# Side-chain variants of an antibody Fv against a MarR family regulator

A valine on a strand of the target, a MarR family transcriptional regulator from Burkholderiaceae, sits at the centre of this binding site. Side chains of an antibody Fv gather around it, and its backbone hydrogen-bonds to a light-chain loop. All structures and effects described here come from structure prediction rather than measurement, and real binding may differ.

Target sequence: MSLYHENFVWPLDMPGLKKLVLCYVAREARLQSSEAELTIREIAFRCGVSDSAVRTYLKELEQDGHITRLVGPGKTVVYRVNLGEAACSA

Starting Fv: VH: QVQLVQSGAEVKKPGSSVKVSCKASGYTFTDYDMEWVRQAPGQGLEWMGIIEPEDGDTDYNQRFKGRVTITADESTSTAYMELSSLRSEDTAVYYCARVNSDLSNALDLWGQGTLVTVSS VL: DIVMTQTPLSLSVTPGQPASISCRSSQSLSSPIVKNTLHWYLQKPGQSPQLLIYEVSKRASGVPDRFSGSGSGTDFTLKISRVEAEDVGVYYCMQTLVEPMTFGQGTKLEIK

This is the structural model for those sequences.
Amino acid sequence: MSLYHENFVWPLDMPGLKKLVLCYVAREARLQSSEAELTIREIAFRCGVSDSAVRTYLKELEQDGHITRLVGPGKTVVYRVNLGEAACSA
Amino acid sequence: QVQLVQSGAEVKKPGSSVKVSCKASGYTFTDYDMEWVRQAPGQGLEWMGIIEPEDGDTDYNQRFKGRVTITADESTSTAYMELSSLRSEDTAVYYCARVNSDLSNALDLWGQGTLVTVSS
Amino acid sequence: DIVMTQTPLSLSVTPGQPASISCRSSQSLSSPIVKNTLHWYLQKPGQSPQLLIYEVSKRASGVPDRFSGSGSGTDFTLKISRVEAEDVGVYYCMQTLVEPMTFGQGTKLEIK
């Protein structure tokens, strides 16, 4: 869990439920790698939204450059959390 | 023997569609995802998309702007790739390839390729 | 998209001599969760590509030990310790970390 990554999310300007999903993903990220191994079901349960909404928000967050989806095994989702300008320069 | 056998070469006119088949044999079709990769004459390899045969879930390369549709038929162990609104630059050899998740999604088995020629 | 850049694009080698092919990614392929998502393929003349090296350094079944892979982050290398006539073809690196999956441009290996 990483309060460090979560603290980068709070000042972002975005809709509340989308921000909540990003906060949860950031909270679950490993401190050193910025990577979070999650399932859609886990995110939906923790954020109190539907699986469909989670998929939509994650796609939008990826399109906006806040996260990068890594192709992982099975039903799990691996996301790398991008931290501001330094994360976007790669 | 473990193999992927693709449908034969096709000649198409611009604006038409093509559907290439890929029949798997010698392994459990639903245990592996299937990708489609194309190669224009004298060029390199370009990823088109992937299907999970078990549930039909797909992801596509956005370069194709919704022109590609990948499907699978469990009962015949056959995957299909359909490319619509064909253009001359779509002339290529189209490959199906098996994704091995135990090898970090390396493509460990390839079809023989299907030449699709788009000309007027 | 992660751009994969191979150098050289063409290589002419005397039989028995070593060969080395570089592959560079536009983004790091390092991940502690999704490990070693860099693979190498060989496409012999007139054939489909075949898996040569997976997970950076692991040889596919039936691949001779004169082939080796190494690297991390953004820089990867395929080496052939002693090139043989059967090694002729085009070598491609591929990343499977981020969709769309992408290949290098290819390196054509010829015998001189």

Binder residues are marked HC (heavy chain) or LC (light chain), and unmarked residues belong to the target. Numbering runs sequentially along each chain, with no antibody numbering scheme. The central valine is V71. Initially, CDR-L3 lies along the target strand from T68 to V71, while CDR-L1 covers the neighbouring surface around E35 and V78.

## LC T96L

LC T96, in CDR-L3, only grazes target V71. With leucine in its place, the interface is predicted to be less stable. No reliable bound arrangement emerges, so new contacts cannot be assigned, but the larger side chain may disturb the loop. The starting Fv remains the best design so far.

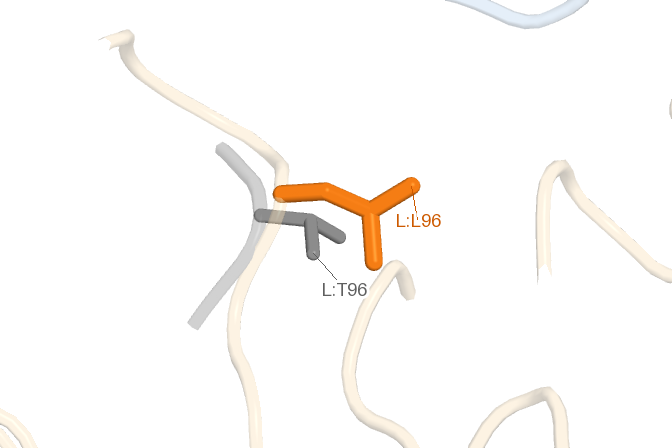
LC T96L, with the old side chain in gray and the new in orange; target residues, blue in the close-ups, are too distant to appear here. Throughout, dashed lines are the polar contacts of just the one model drawn; the text counts only contacts that most of the models share.

## LC S30T

This mutation adds a methyl group to LC S30, a CDR-L1 residue whose backbone hydrogen-bonds to target R80. In the model, the binder appears to hold the target about as tightly. The bond persists, presumably because it does not involve the side chain. Serine is kept.

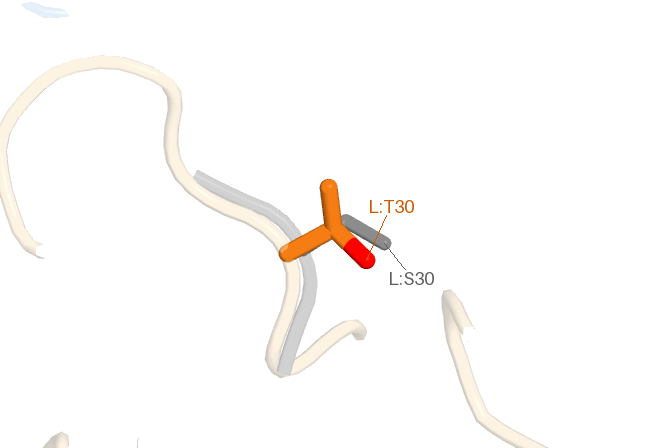
LC S30T, with no target residue near enough to draw.

## LC S31F

The next residue, LC S31, hydrogen-bonds to target E35. Where it becomes phenylalanine, predicted affinity falls steeply, and the Fv cannot be placed with confidence. The ring lacks a hydroxyl to offer the carboxylate, and its bulk may also crowd the site. The mutation is dropped.

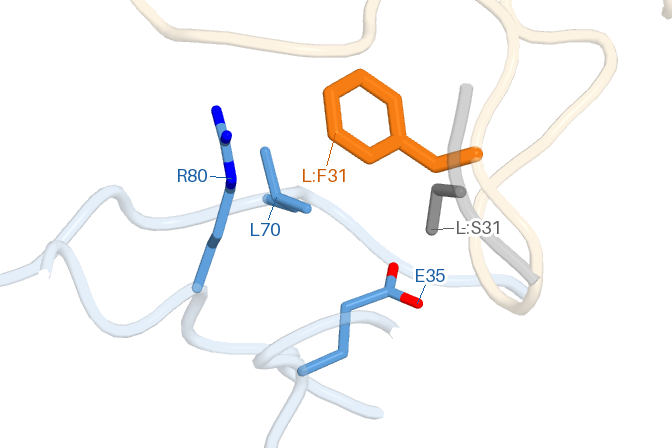
LC S31F beside target E35, L70 and R80.

## LC S30M

Methionine replaces LC S30, the backbone partner of target R80. The modelled interface is about as stable as before. The backbone bond survives again, and the longer side chain finds no additional contact. The starting Fv stays in place.

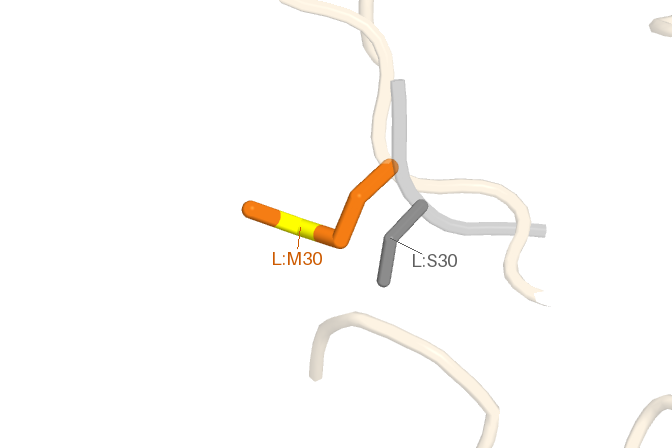
LC S30M, with no target residue within drawing range.

## LC E99S

LC E99, in CDR-L3, forms a salt bridge with target R69 and rests against V71. With serine here, the binder is predicted to bind far less tightly, and its position on the target becomes uncertain. Serine is short and neutral, so it probably gives up both the charge pairing and the packing. Glutamate is retained.

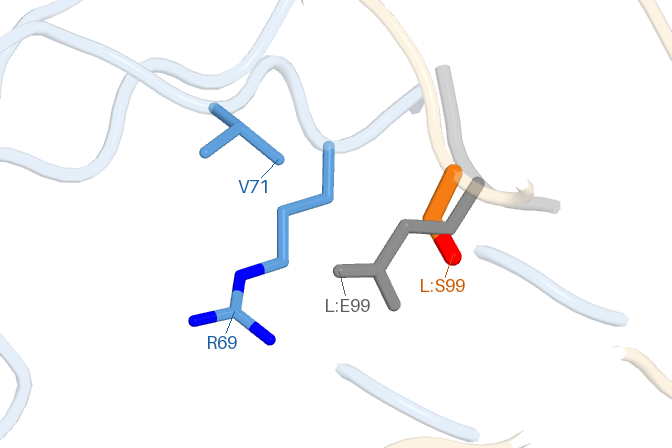
LC E99S with target R69 and V71.

## LC I33M

LC I33, in CDR-L1, lies against target R30, E35, E37 and V78. Where methionine replaces it, computed affinity climbs. LC M33 packs against E35 and V78, and its backbone now hydrogen-bonds to E35. Removing the branch next to the main chain may let the loop settle into this bond. This becomes the best design so far, and LC I33M is carried forward.

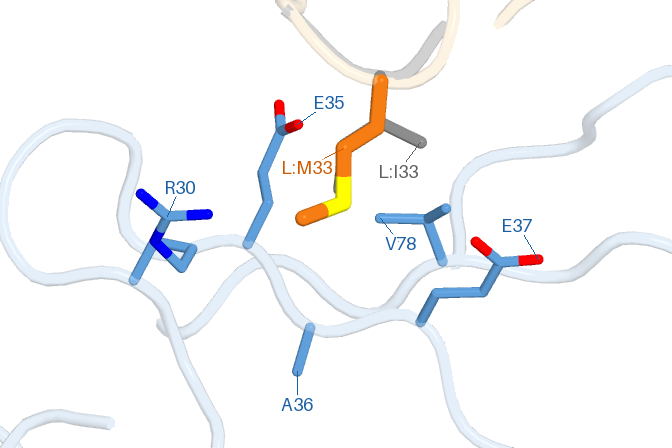
LC I33M among target R30, E35, A36, E37 and V78.

## LC E99M

This design puts methionine at LC E99, the residue that pairs with target R69 and touches V71. The interface is expected to be much less stable, and no dependable complex is obtained. Methionine has roughly the reach of glutamate without its charge. Taken with the serine result, this suggests that the carboxylate is what matters. The mutation is not kept.

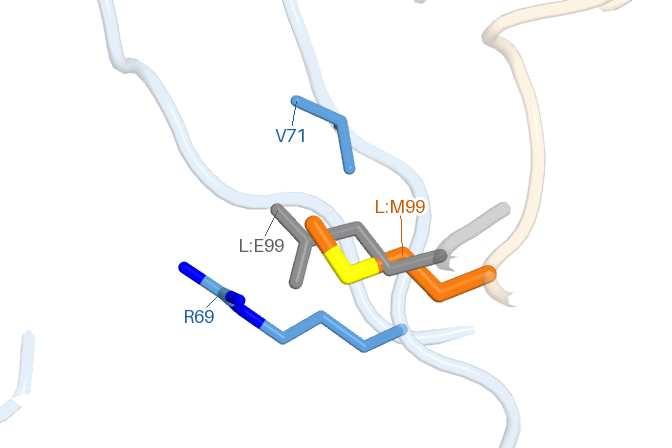
LC E99M with target R69 and V71.

## HC S101L

HC S101, in CDR-H3, sits against target P73 in the loop beyond the central strand. With leucine, the modelled binder appears to bind less tightly. Despite its size, HC L101 only skims P73 and G74, which suggests that a compact residue fits this turn more closely. Serine stays.

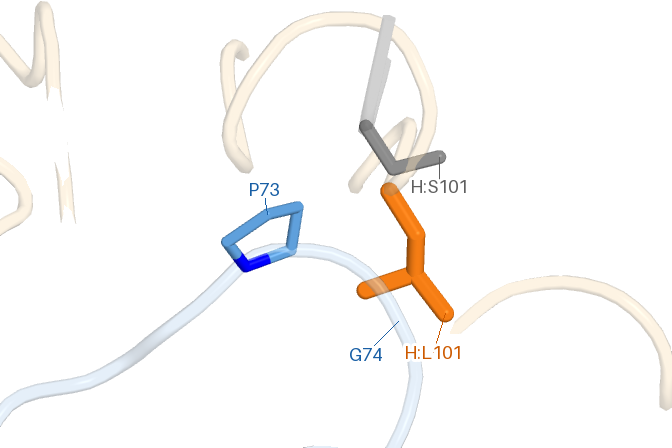
HC S101L near target P73 and G74.

## LC V34A

LC V34, in CDR-L1, packs against target G72 and V78. Where it is trimmed to alanine, predicted affinity slips. LC A34 makes only glancing contact with E35, V78 and the stretch from L70 to P73. LC M33 gains packing against E37, but this apparently does not make up for the missing methyl groups. Valine is retained.

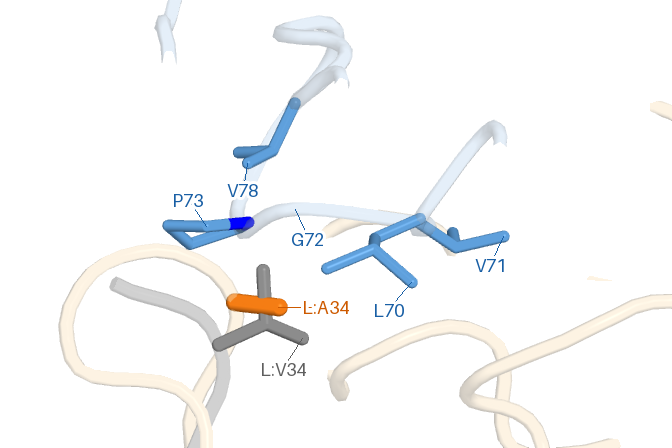
LC V34A with target L70, V71, G72, P73 and V78.

## HC S101Y + LC M33D + LC L97M

Tyrosine replaces HC S101, which touches target P73. Aspartate replaces LC M33, which packs against E35 and V78 and bonds to E35 through its backbone. Methionine replaces LC L97 of CDR-L3, which lies on L70 and shares a main-chain hydrogen bond with V71. The resulting interface is predicted to be less stable.

HC Y101 shifts its contact to G74 and K75, while LC M97 preserves the leucine's interactions. LC D33 still touches V78 and gains a salt bridge with target R30, but it loses the backbone bond and puts a negative charge near E35. That repulsion is a plausible cost, although no mutation is tested alone. None is carried forward.

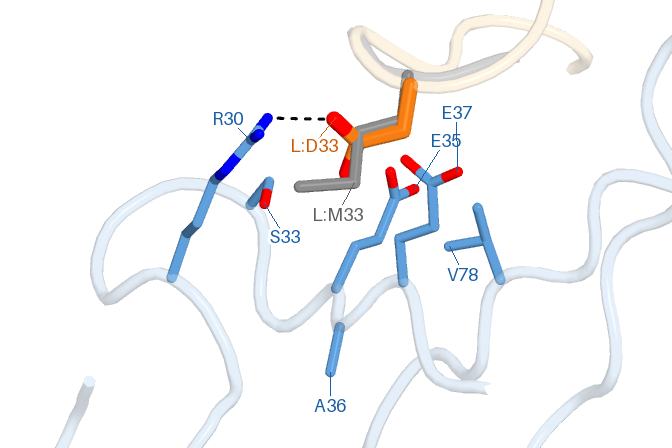
LC M33D among target R30, S33, E35, A36, E37 and V78.

## LC V34S

Serine takes the place of LC V34, against target G72 and V78. The binder is expected to bind far less tightly, and the model settles on no clear placement. As with alanine, nonpolar bulk is lost, and burying a hydroxyl may add a further penalty. The best design so far keeps its valine.

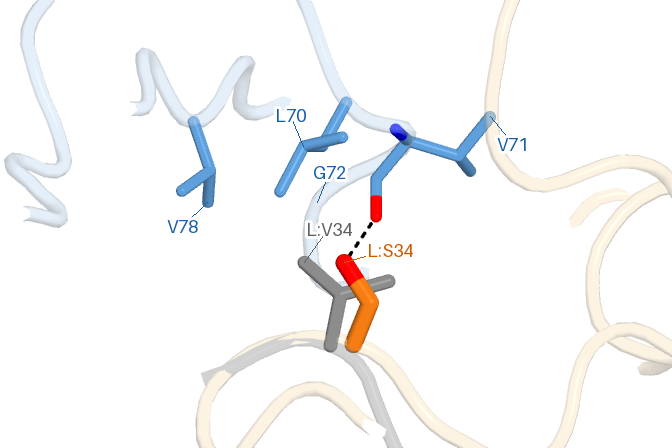
LC V34S with target L70, V71, G72 and V78.

## HC D33K + HC D59R + LC T96V

HC D33, in CDR-H1, has no consistent target contact and becomes lysine. HC D59, in CDR-H2, forms a salt bridge with target R69 and becomes arginine. LC T96, at the fringe of V71, becomes valine. Where these mutations are combined, predicted affinity rises.

HC K33 hydrogen-bonds to the backbone of G74. LC V96, closer to threonine in shape than leucine is, still only brushes V71. HC R59 packs against R69 but exchanges a salt bridge for neighbouring positive charges, so the contacts do not fully explain the gain. The lysine's bond may contribute, though its effect is not isolated. All three mutations enter the best design so far.

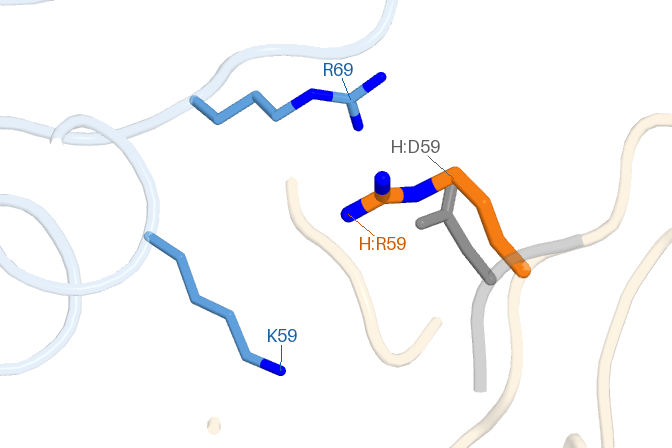
HC D59R with target K59 and R69.

## LC P32E

LC P32, in CDR-L1, rests on target S33. After mutation to glutamate, the interface is computed to be more stable. LC E32 packs against target R30 and S33, forming a salt bridge with the first and a hydrogen bond with the second. Its backbone also bonds to E35, possibly helped by the amide hydrogen that proline lacks. These gains seem to outweigh the nearby negative charge of E35, and the mutation is carried forward.

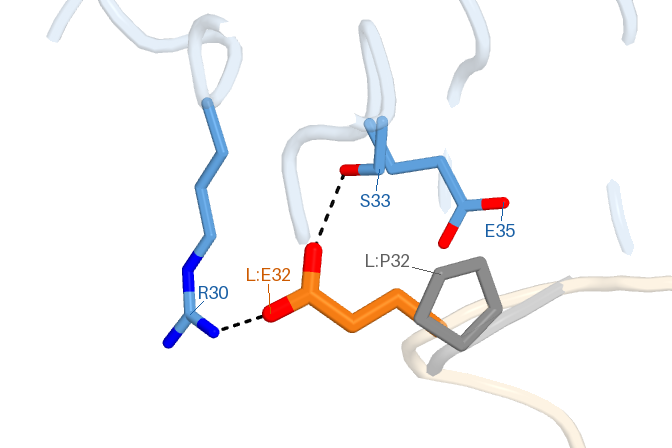
LC P32E with target R30, S33 and E35.

## HC N105S

HC N105, in CDR-H3, hydrogen-bonds to the backbone of target G72. With the shorter serine, the binder is predicted to bind much less tightly.

HC S105 has only marginal contact with V71 and G72. The bond from HC K33 to G74 also disappears, as do the salt bridges from HC E52 and HC D55 to K75. HC S101 gains packing and a main-chain bond with G74, and LC V34 reaches L70, without offsetting the losses. Asparagine probably holds the target loop in register with the heavy chain, and it is retained.

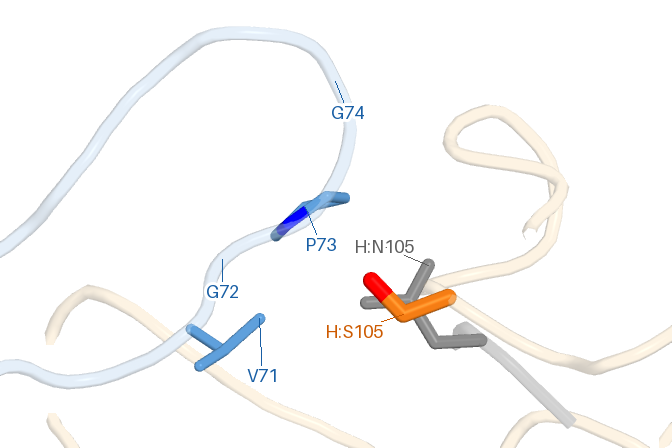
HC N105S beside target V71, G72, P73 and G74.

## HC K33L + HC R59Y + HC S101D

Leucine replaces HC K33, which bonds to target G74; tyrosine replaces HC R59, which lies against R69; and aspartate replaces HC S101, which touches P73. Modelled affinity drops sharply.

HC L33 only grazes G74, and HC Y59 sits loosely near target K59, E62 and R69. HC D101 packs against P73 and G74, but the salt bridge from HC D55 to K75 is lost. Weaker polar anchoring of the target loop is a likely cause, although it cannot be assigned to one mutation. The set is discarded.

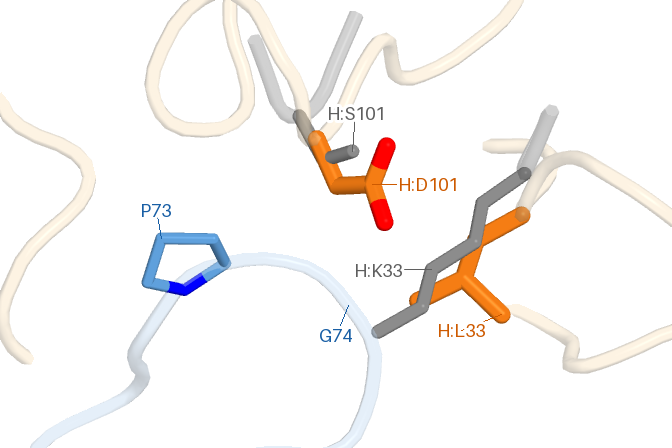
HC S101D + HC K33L near target P73 and G74.

## LC V98R

LC V98, in CDR-L3, lies against target T68. With arginine here, the interface is expected to be less stable. LC R98 still packs against T68, so the local contacts do not account for the result. Elsewhere, HC E52 loses its salt bridge with K75, perhaps through a small shift of the Fv. Valine stays.

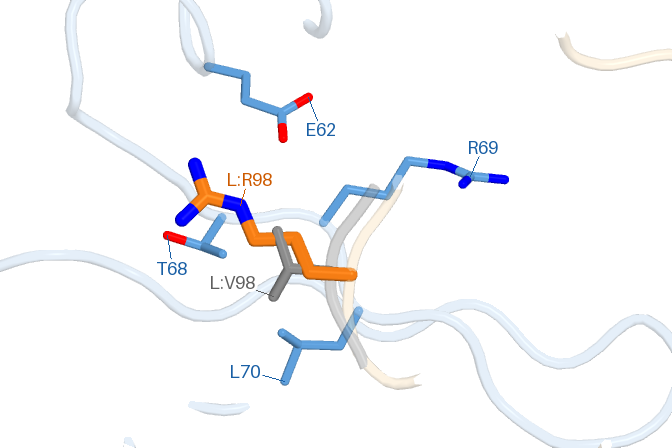
LC V98R with target E62, T68, R69 and L70.

## LC S30R

Arginine replaces LC S30, whose backbone bonds to target R80. The binder is predicted to bind about as tightly as before. As with threonine and methionine, the bond is intact, consistent with a side chain that stays out of the interface. The mutation is not adopted.

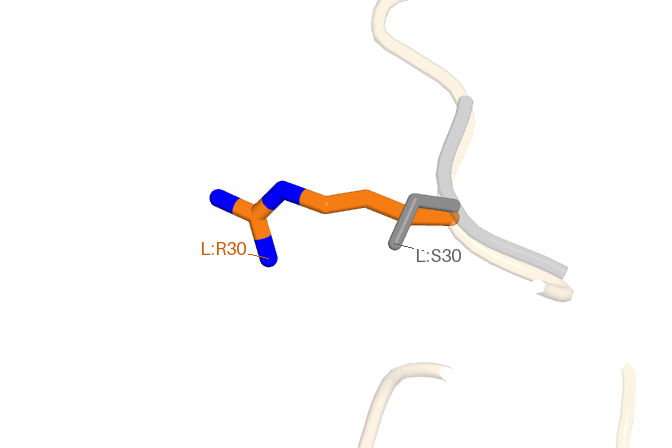
LC S30R, with no target residue close enough to show.

## HC D33K + HC D59R + LC P32E + LC I33M + LC T96V

The best design overall carries these five mutations. It is predicted to bind far better than the starting Fv, and its interface is modelled with confidence.

Final Fv: VH: QVQLVQSGAEVKKPGSSVKVSCKASGYTFTDYKMEWVRQAPGQGLEWMGIIEPEDGDTRYNQRFKGRVTITADESTSTAYMELSSLRSEDTAVYYCARVNSDLSNALDLWGQGTLVTVSS VL: DIVMTQTPLSLSVTPGQPASISCRSSQSLSSEMVKNTLHWYLQKPGQSPQLLIYEVSKRASGVPDRFSGSGSGTDFTLKISRVEAEDVGVYYCMQVLVEPMTFGQGTKLEIK

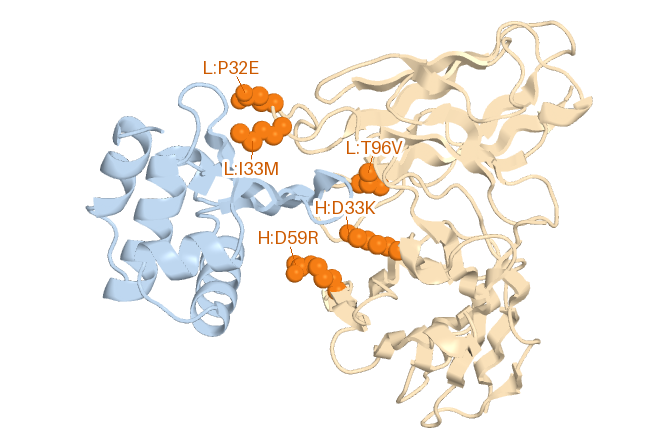
The whole final complex, with the target in pale blue, the binder in pale orange and the side chains that differ from the start as orange spheres.

## What the predictions favor at this site

Along the central strand, the predictions favor glutamate at LC 99 to pair with target R69, alongside the main-chain bond from LC 97 to V71 and nonpolar packing by LC V98 and LC M101. In CDR-L1, they favor a small hydrogen-bonding residue at LC 31, glutamate at LC 32 facing target R30 and S33, flexible methionine at LC 33, and valine at LC 34 against G72 and V78. LC 30 acts through its backbone and tolerates each side chain tried.

At the target loop from G72 to K75, the preferred heavy chain is polar. HC N105 and HC K33 bond to the loop's backbone, HC E52 and HC D55 pair with K75, and the compact HC S101 meets P73. Support for HC K33, HC R59 and LC V96 applies to them as a group.

The changes to avoid are neutralizing LC E99, shrinking LC V34 or making it polar, shortening HC N105, and introducing bulky residues such as phenylalanine at LC 31, leucine at LC 96 or HC 101, and arginine at LC 98. Nearby like charges do not by themselves rule out a design, since both LC E32 and HC R59 have such neighbours in the most favored complex.